Designing a minibinder for a Loktanella Hpt domain-containing protein

The target is an Hpt domain-containing protein from Loktanella.

Target sequence: MNTVTVLECNRSPLMDPAPLSEIYRDLGDKVAEETICRALEDLAIRLNRLQDIRAIAEFDELTRQANRMAAVAQGIGLTEVSTAARHVAVCAQQKNGVALEATLCRLERGFDLAISQVWDFRDF

Starting binder sequence: EEPLLTFEEVEEAIENKNGTIEIDEETLEKIFKSAIEEEEIDSFTEDNFVEVYEIFAERFLDRFSSEAAEKLEKLFVKAAEKALKQ

Predicted structure:
């Protein structure tokens, strides 16, 4: 019985609001919403691409594309998405199939949550 | 004190421990098996891992930060790998 793991339970998902706030401040509501929607659409395309690359076991390309998705997500304040995408890249680099599937699922769930957080951020 | 056996019992433990939970390997294996049973899977394979993981994530991972969720996920993956070797 020496494999006990202690986990912190009381932390909410994290988003950095500063990038979105700057976009709204600099561009105004209409252009900002268009820009953010385009960025979210780009992230959705990247996520689908990661799943396609995983399906054909191209691990080097998966590593590269996961790191690129992480950078895009970080640029608009989606820190949980960025973190999960970085972990996908690590698992792809290690060629750990079960861990890779788990981290891809977490990335997908995190992206779905991030969409909700962006909608809540702009909702007045 | 008895091991945590169900998702509801783990949720109670989380609520009672004010931000921390201790999970041993035996309890995690029971959680993994409960997720398999909830999906009504006869034979666990790499092909159905996603279905099992989604039950686990819905019940537990959404309650944790990314950092804590990663640790719990790694333990869950170890249980899955052990099951696949059988």
């Amino acid at each position: 019985m020496n494999t006990v793991t202690v986990l912190e339970c009381n932390r909410s998902p994290l988003m950095d609001p500063a990038p979105l706030s700057e976009i709204y401040r600099d561009l105004g509501d209409k252009v900002a919403e268009e820009t953010i929607c385009r960025a979210l659409e780009d992230l959705a395309i990247r996520l689908n691409r990661l799943q396609d690359i995983r399906a054909i076991a191209e691990f080097d390309e998966l590593t590269r594309q996961a790191n690129r998705m992480a950078a895009v997500a970080q640029g608009i304040g989606l820190t949980e998405v960025s973190t999960a995408a970085r972990h996908v890249a690590v698992c792809a680099q290690q060629k750990n199939g079960v861990a890779l599937e788990a981290t891809l699922c977490r990335l997908e769930r995190g992206f779905d949550l991030a969409i909700s957080q962006v909608w809540d951020f702009r909702d007045f | 004190e008895e091991p945590l056996l169900t998702f509801e019992e783990v949720e109670e433990a989380i609520e009672n421990k004010n931000g921390t939970i201790e999970i041993d390997e035996e309890t995690l294996e029971k959680i993994f098996k409960s997720a398999i049973e909830e999906e009504e899977i006869d034979s666990f394979t790499e092909d159905n891992f996603v279905e099992v993981y989604e039950i686990f994530a819905e019940r537990f991972l959404d309650r944790f930060s990314s950092e804590a969720a990663e640790k719990l996920e790694k333990l869950f993956v170890k249980a899955a790998e052990k099951a696949l070797k059988q």

The structures and binding effects described here all come from computation, not measurement.

Design 1. Problem: True or false: F49M+K71L is predicted to weaken the starting binder, our first baseline. Solution: True, it is predicted to bind more weakly. In the baseline, Phe49 of binder helix 3 lies against target Val98, Glu101 and Ala102, while Lys71 of helix 4 only grazes target Leu7. Flexible methionine may fill that patch less well than a flat ring, but the variant cannot be placed reliably on the target, so its contacts are unknown.

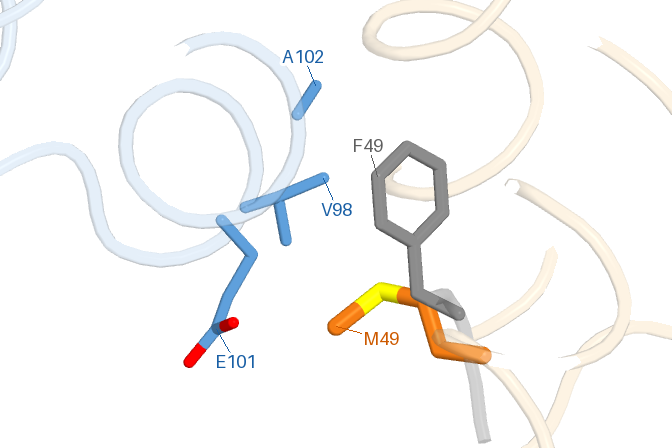
F49M beside target Val98, Glu101 and Ala102, with the old side chain gray, the new one orange and target residues blue. Only one of the repeated predictions is pictured each time, with dashes for its possible hydrogen bonds; the description keeps to bonds found in a majority of the models.

Design 2. Problem: Describe the change in predicted affinity resulting from I14W+E54R. Solution: Predicted affinity falls. Ile14 of binder helix 1 rests against target Cys9, and Glu54 of helix 3 has no stable partner on the target. The variant has no dependable bound model. Tryptophan may be too bulky here, though the charge reversal at binder position 54 could also matter.

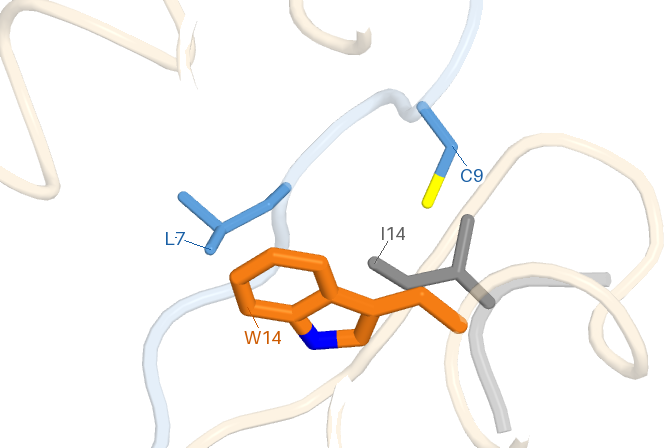
I14W with target Leu7 and Cys9.

Design 3. Problem: Briefly: S66I+V77N and predicted binding? Solution: The pair impairs it. Both positions lie in binder helix 4, where Ser66 hydrogen-bonds to target Glu80 and Val77 meets target Val98 and Ala99. Isoleucine has no hydroxyl to offer, and asparagine brings a polar amide to a nonpolar patch. Either mismatch is plausible, but the variant's placement is too uncertain to tell.

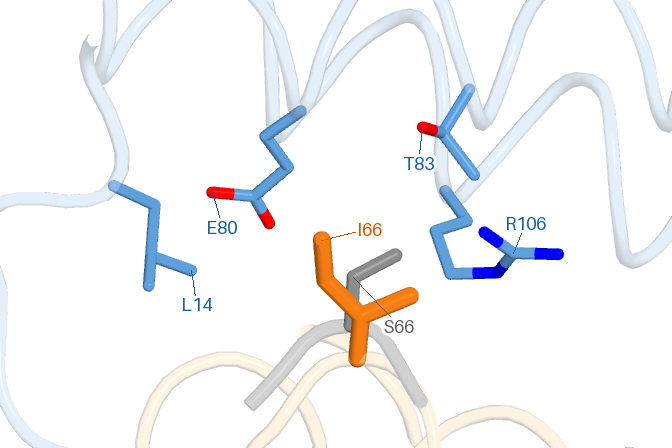
S66I with target Leu14, Glu80, Thr83 and Arg106.

Design 4. Problem: Does D24I+A57L give better predicted affinity than the baseline has? Solution: No, poorer predicted affinity. The binder's loop residue Asp24 skims target Thr3 and Val4, and Ala57 of helix 3 sits against target Arg109. Leucine might crowd a space suited to a methyl group, although no trustworthy model of the new contacts is available.

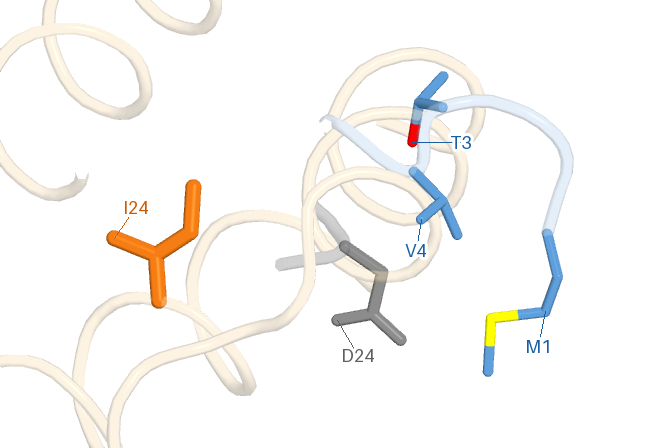
D24I, laid onto the baseline's pose, near target Met1, Thr3 and Val4.

Design 5. Problem: True or false: E73D+E81N makes for a weaker predicted binder. Solution: True, modelled binding weakens, and the starting binder remains the baseline. In binder helix 4, Glu73 touches target Ala102 and forms a salt bridge with target Arg106, while Glu81 leans on target Val98. Aspartate keeps the charge but is one carbon shorter, so reach may matter. The variant's position is unresolved, and Asn81 may share the responsibility.

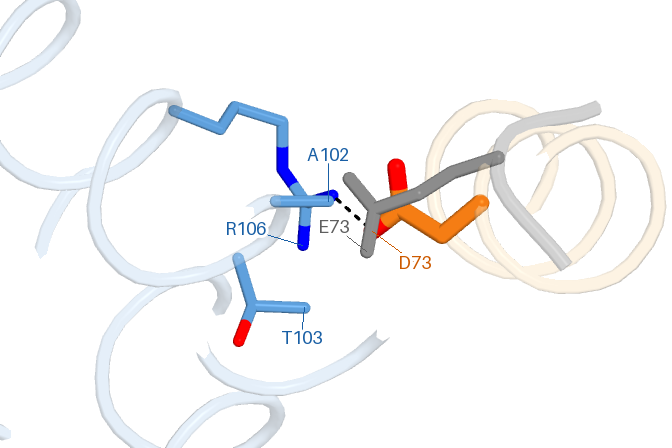
E73D with target Ala102, Thr103 and Arg106.

Design 6. Problem: Describe what F64L+A68E does to predicted affinity. Solution: Predicted affinity rises sharply, and both replacements enter the baseline. The binder's loop residue Phe64 lies against target Leu7, Glu8 and Cys9, whereas Leu64 only brushes that region. In binder helix 4, Ala68 scarcely reaches the target, but Glu68 rests on target Glu8 and hydrogen-bonds to its backbone, despite their like charges. Binder Ser66 also gains backbone hydrogen bonding with target Glu80. The new bonds may drive the gain, or the smaller leucine may let the binder settle better; neither replacement is tested alone.

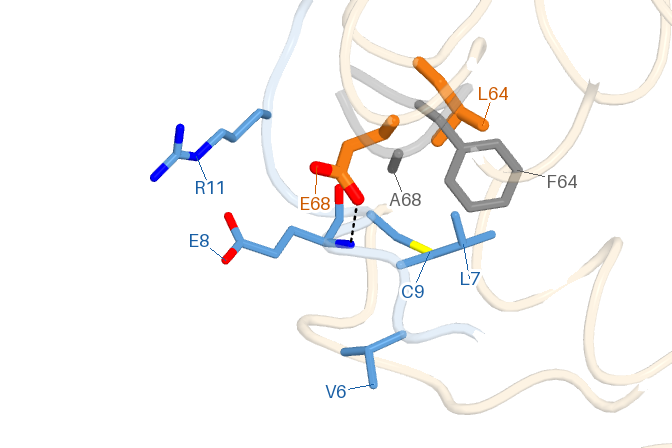
F64L+A68E with target Val6, Leu7, Glu8, Cys9 and Arg11.

Design 7. Problem: Briefly: Y53A+A57P and modelled binding? Solution: The pair impairs it severely. In binder helix 3, Tyr53 covers target Ala102 and Cys105 and hydrogen-bonds to the Ala102 backbone, while Ala57 meets target Arg109. Alanine removes both ring and hydroxyl, and proline tends to break helices. Both could hurt, and no reliable bound arrangement emerges.

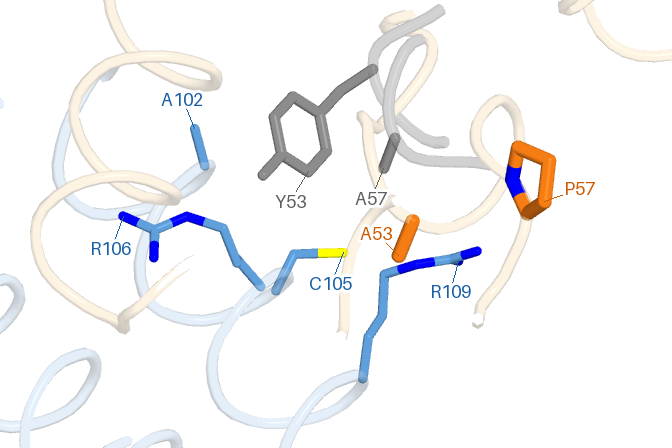
Y53A+A57P, laid onto the baseline's pose, with target Ala102, Cys105, Arg106 and Arg109.

Design 8. Problem: Does I21V+E68S improve on the baseline's computed affinity? Solution: No, computed affinity is far poorer. In the binder's strand, Val21 keeps the backbone pairing with target Leu7 but loses isoleucine's contact with target Cys9. Binder Ser68 still bonds to the backbone of target Glu8, yet nearby Ser66 loses its backbone hydrogen bonding with target Glu80 and its contact with target Thr83. The shorter side chains may alter how helix 4 sits.

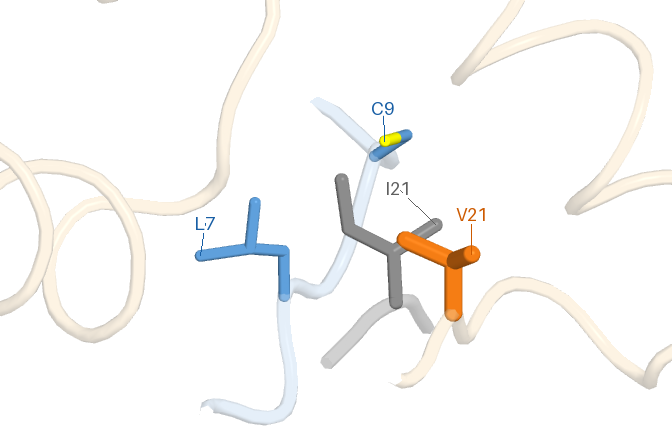
I21V with target Leu7 and Cys9.

Design 9. Problem: True or false: I23V+Y53A is expected to weaken binding. Solution: True, and by a wide margin. In the binder's strand, Val23 preserves the backbone bond to target Thr5 but loses isoleucine's hold on target Leu7. Binder Ala53 still touches target Cys105 but gives up tyrosine's packing and hydrogen bond at target Ala102. The salt bridge from binder Asp62 to target Arg109 also disappears. Trimming both side chains probably leaves the interface underfilled.

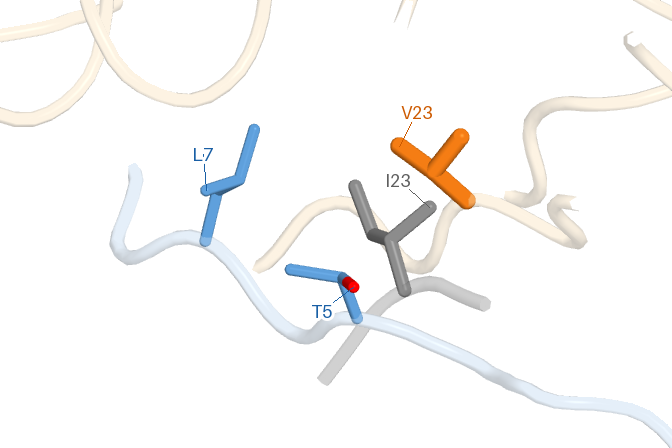
I23V with target Thr5 and Leu7.

Design 10. Problem: Describe the change in predicted affinity with I14V+E54K. Solution: Predicted affinity falls steeply. Binder Val14 loses isoleucine's light touch on target Cys9. Binder Glu54 grazes target Cys105 and Arg109, but Lys54 grazes only the cysteine. Elsewhere, binder Ile21 and Ile23 lose their packing against target Leu7. Valine may support the strand less well, or target Arg109 may repel lysine, which would also fit the arginine in design 2.

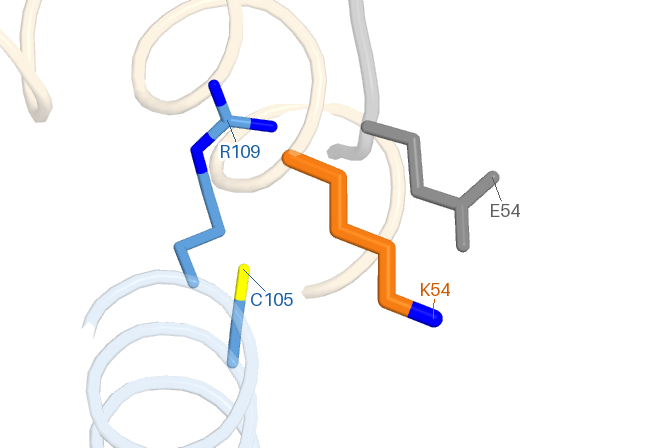
E54K with target Cys105 and Arg109.

Design 11. Problem: Briefly: E68N+V77I and computed binding? Solution: The pair greatly impairs it. Binder Asn68 retains the bond to the backbone of target Glu8, so, as in design 8, that bond alone does not secure the baseline's performance. Binder Ile77 meets target Ala99 and Ala102 instead of Val98 and Ala99, and binder Glu73 loses a hydrogen bond to target Thr103. A shift along helix 4 is possible, with either replacement as its cause.

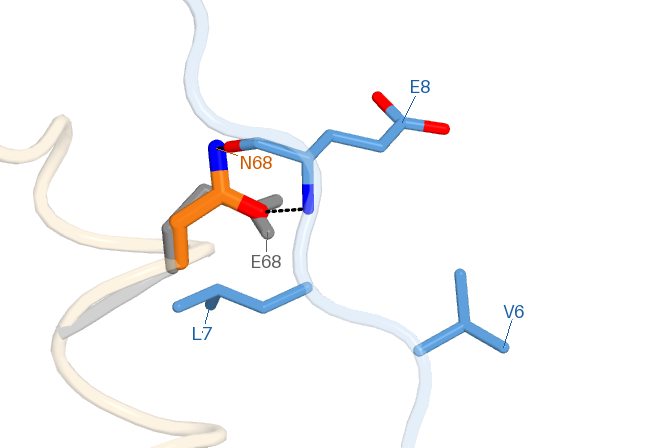
E68N with target Val6, Leu7 and Glu8.

Design 12. Problem: Does A13P+E67W give better modelled affinity than the baseline has? Solution: No, much poorer modelled affinity. In binder helix 4, Trp67 settles against target Thr83, which Glu67 only skims. In binder helix 1, Pro13 loses alanine's faint contact with target Cys9, and the strand's Ile21 and Ile23 side chains disengage from target Leu7. Proline may distort the helix and unsettle the strand, though a cost from tryptophan cannot be excluded.

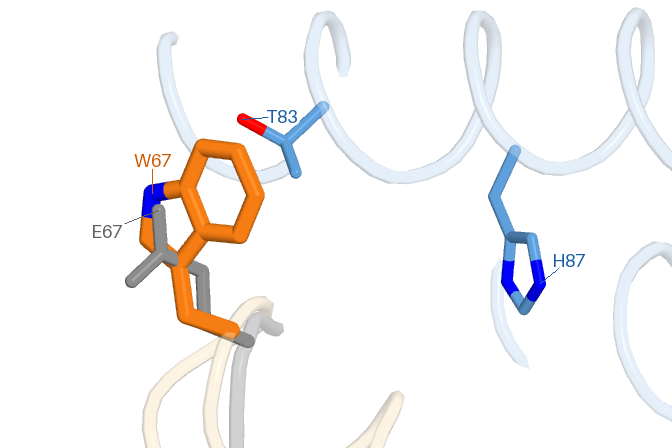
E67W with target Thr83 and His87.

Design 13. Problem: True or false: E70Y+V77L weakens predicted binding. Solution: False; predicted binding barely shifts, and the baseline stays. In binder helix 4, Tyr70 lies against target His87 as glutamate does, and Leu77 keeps valine's partners, target Val98 and Ala99. These positions appear to tolerate some change when their contacts survive, although opposing effects could be cancelling.

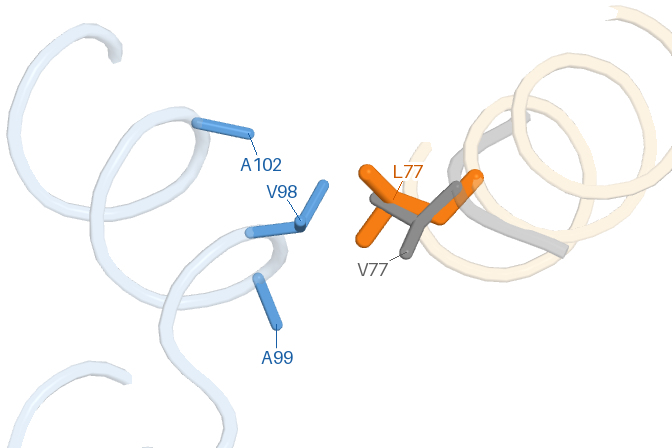
V77L with target Val98, Ala99 and Ala102.

Design 14. Problem: Describe how predicted affinity responds to E2V+D24T. Solution: Predicted affinity rises, and both replacements join the baseline. Both sit in binder loops. Glu2 has no lasting target contact, whereas Val2 nestles against target Val4. Binder Thr24 stays peripheral, brushing target Thr3 but no longer Val4, and binder Lys17 gains contact with target Asn10. The nonpolar valine pairing is a plausible reason, though removing negative charge may also help.

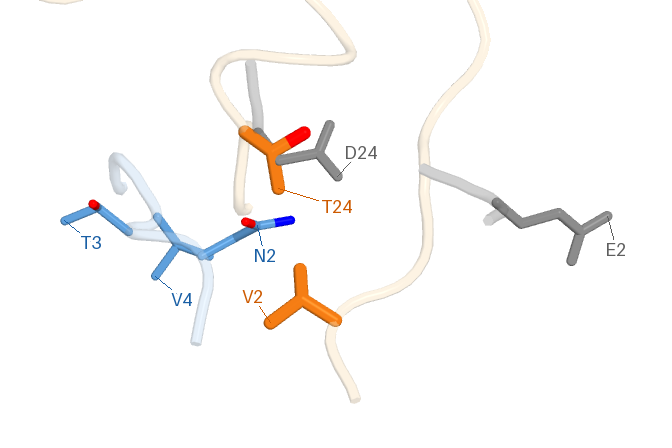
E2V+D24T with target Asn2, Thr3 and Val4.

Design 15. Problem: Briefly: I21V+E73Q and predicted binding? Solution: The pair impairs it heavily. Binder Val21 keeps isoleucine's contacts with target Leu7 and Cys9 this time, although binder Ile14 and Leu64 lose theirs with Leu7. Binder Gln73 hydrogen-bonds to target Thr103 and Arg106, but its neutral amide cannot reproduce glutamate's salt bridge. The missing charge is a likely contributor.

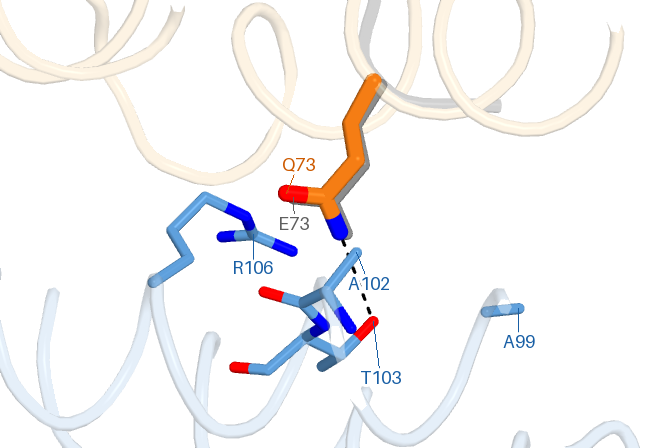
E73Q with target Ala99, Ala102, Thr103 and Arg106.

Design 16. Problem: Does E70D+E73Q give better expected affinity than the baseline has? Solution: No, far poorer expected affinity. Binder Asp70 trades glutamate's contact with target His87 for a salt bridge to target Arg106. Binder Gln73 keeps only its contact with target Ala102, losing Thr103 and Arg106. Pairing the arginine from another position apparently does not make up for these losses.

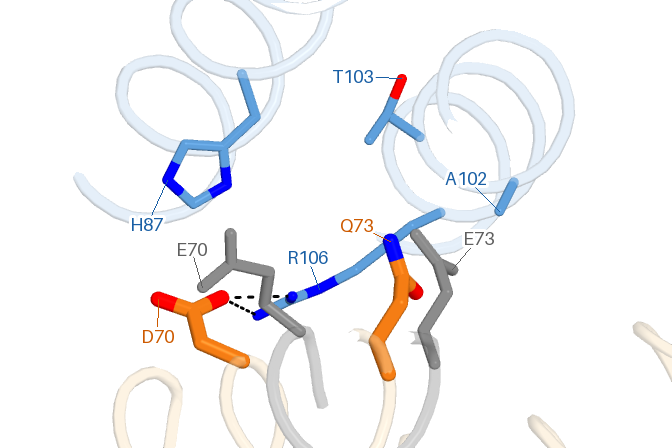
E70D+E73Q with target His87, Ala102, Thr103 and Arg106.

The best overall is design 14, which carries E2V+D24T+F64L+A68E. It is predicted to bind far better than the starting binder, and its interface is modelled with confidence.

Final binder sequence: EVPLLTFEEVEEAIENKNGTIEITEETLEKIFKSAIEEEEIDSFTEDNFVEVYEIFAERFLDRLSSEEAEKLEKLFVKAAEKALKQ

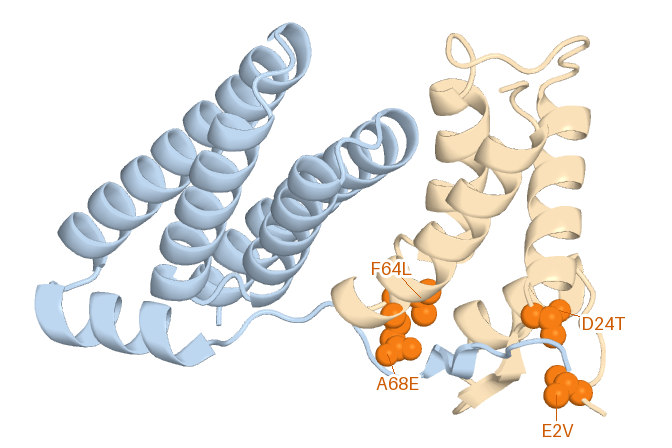
The final complex, with the target pale blue, the binder pale orange and side chains that differ from the start as orange spheres.

What, then, does this target want from a binder? Along its N-terminal strand, the predictions favor backbone pairing from binder Gly19, Ile21 and Ile23 to target Cys9, Leu7 and Thr5, respectively. They also favor aliphatic side chains around target Leu7, supplied by binder Ile14, Ile21, Ile23, Leu64 and Leu72. Binder Leu64 is favored together with Glu68, which reaches the backbone of target Glu8, and binder Thr24 together with Val2, which meets target Val4.

On the target's helices, the predictions favor aromatic rings at binder positions 49 and 53 around target Ala102, a serine at 66 to bond with target Glu80, and valine or perhaps leucine at 77 against target Val98 and Ala99. Target Arg106 and Arg109 are best served by acidic partners, binder Glu73 and Asp62.

The predictions argue against shrinking the binder's strand isoleucines or Tyr53, shortening or neutralizing its Glu73, placing positive charge at its position 54, and putting proline in its helices. Because every replacement is tested in a pair, each single-position preference remains an inference.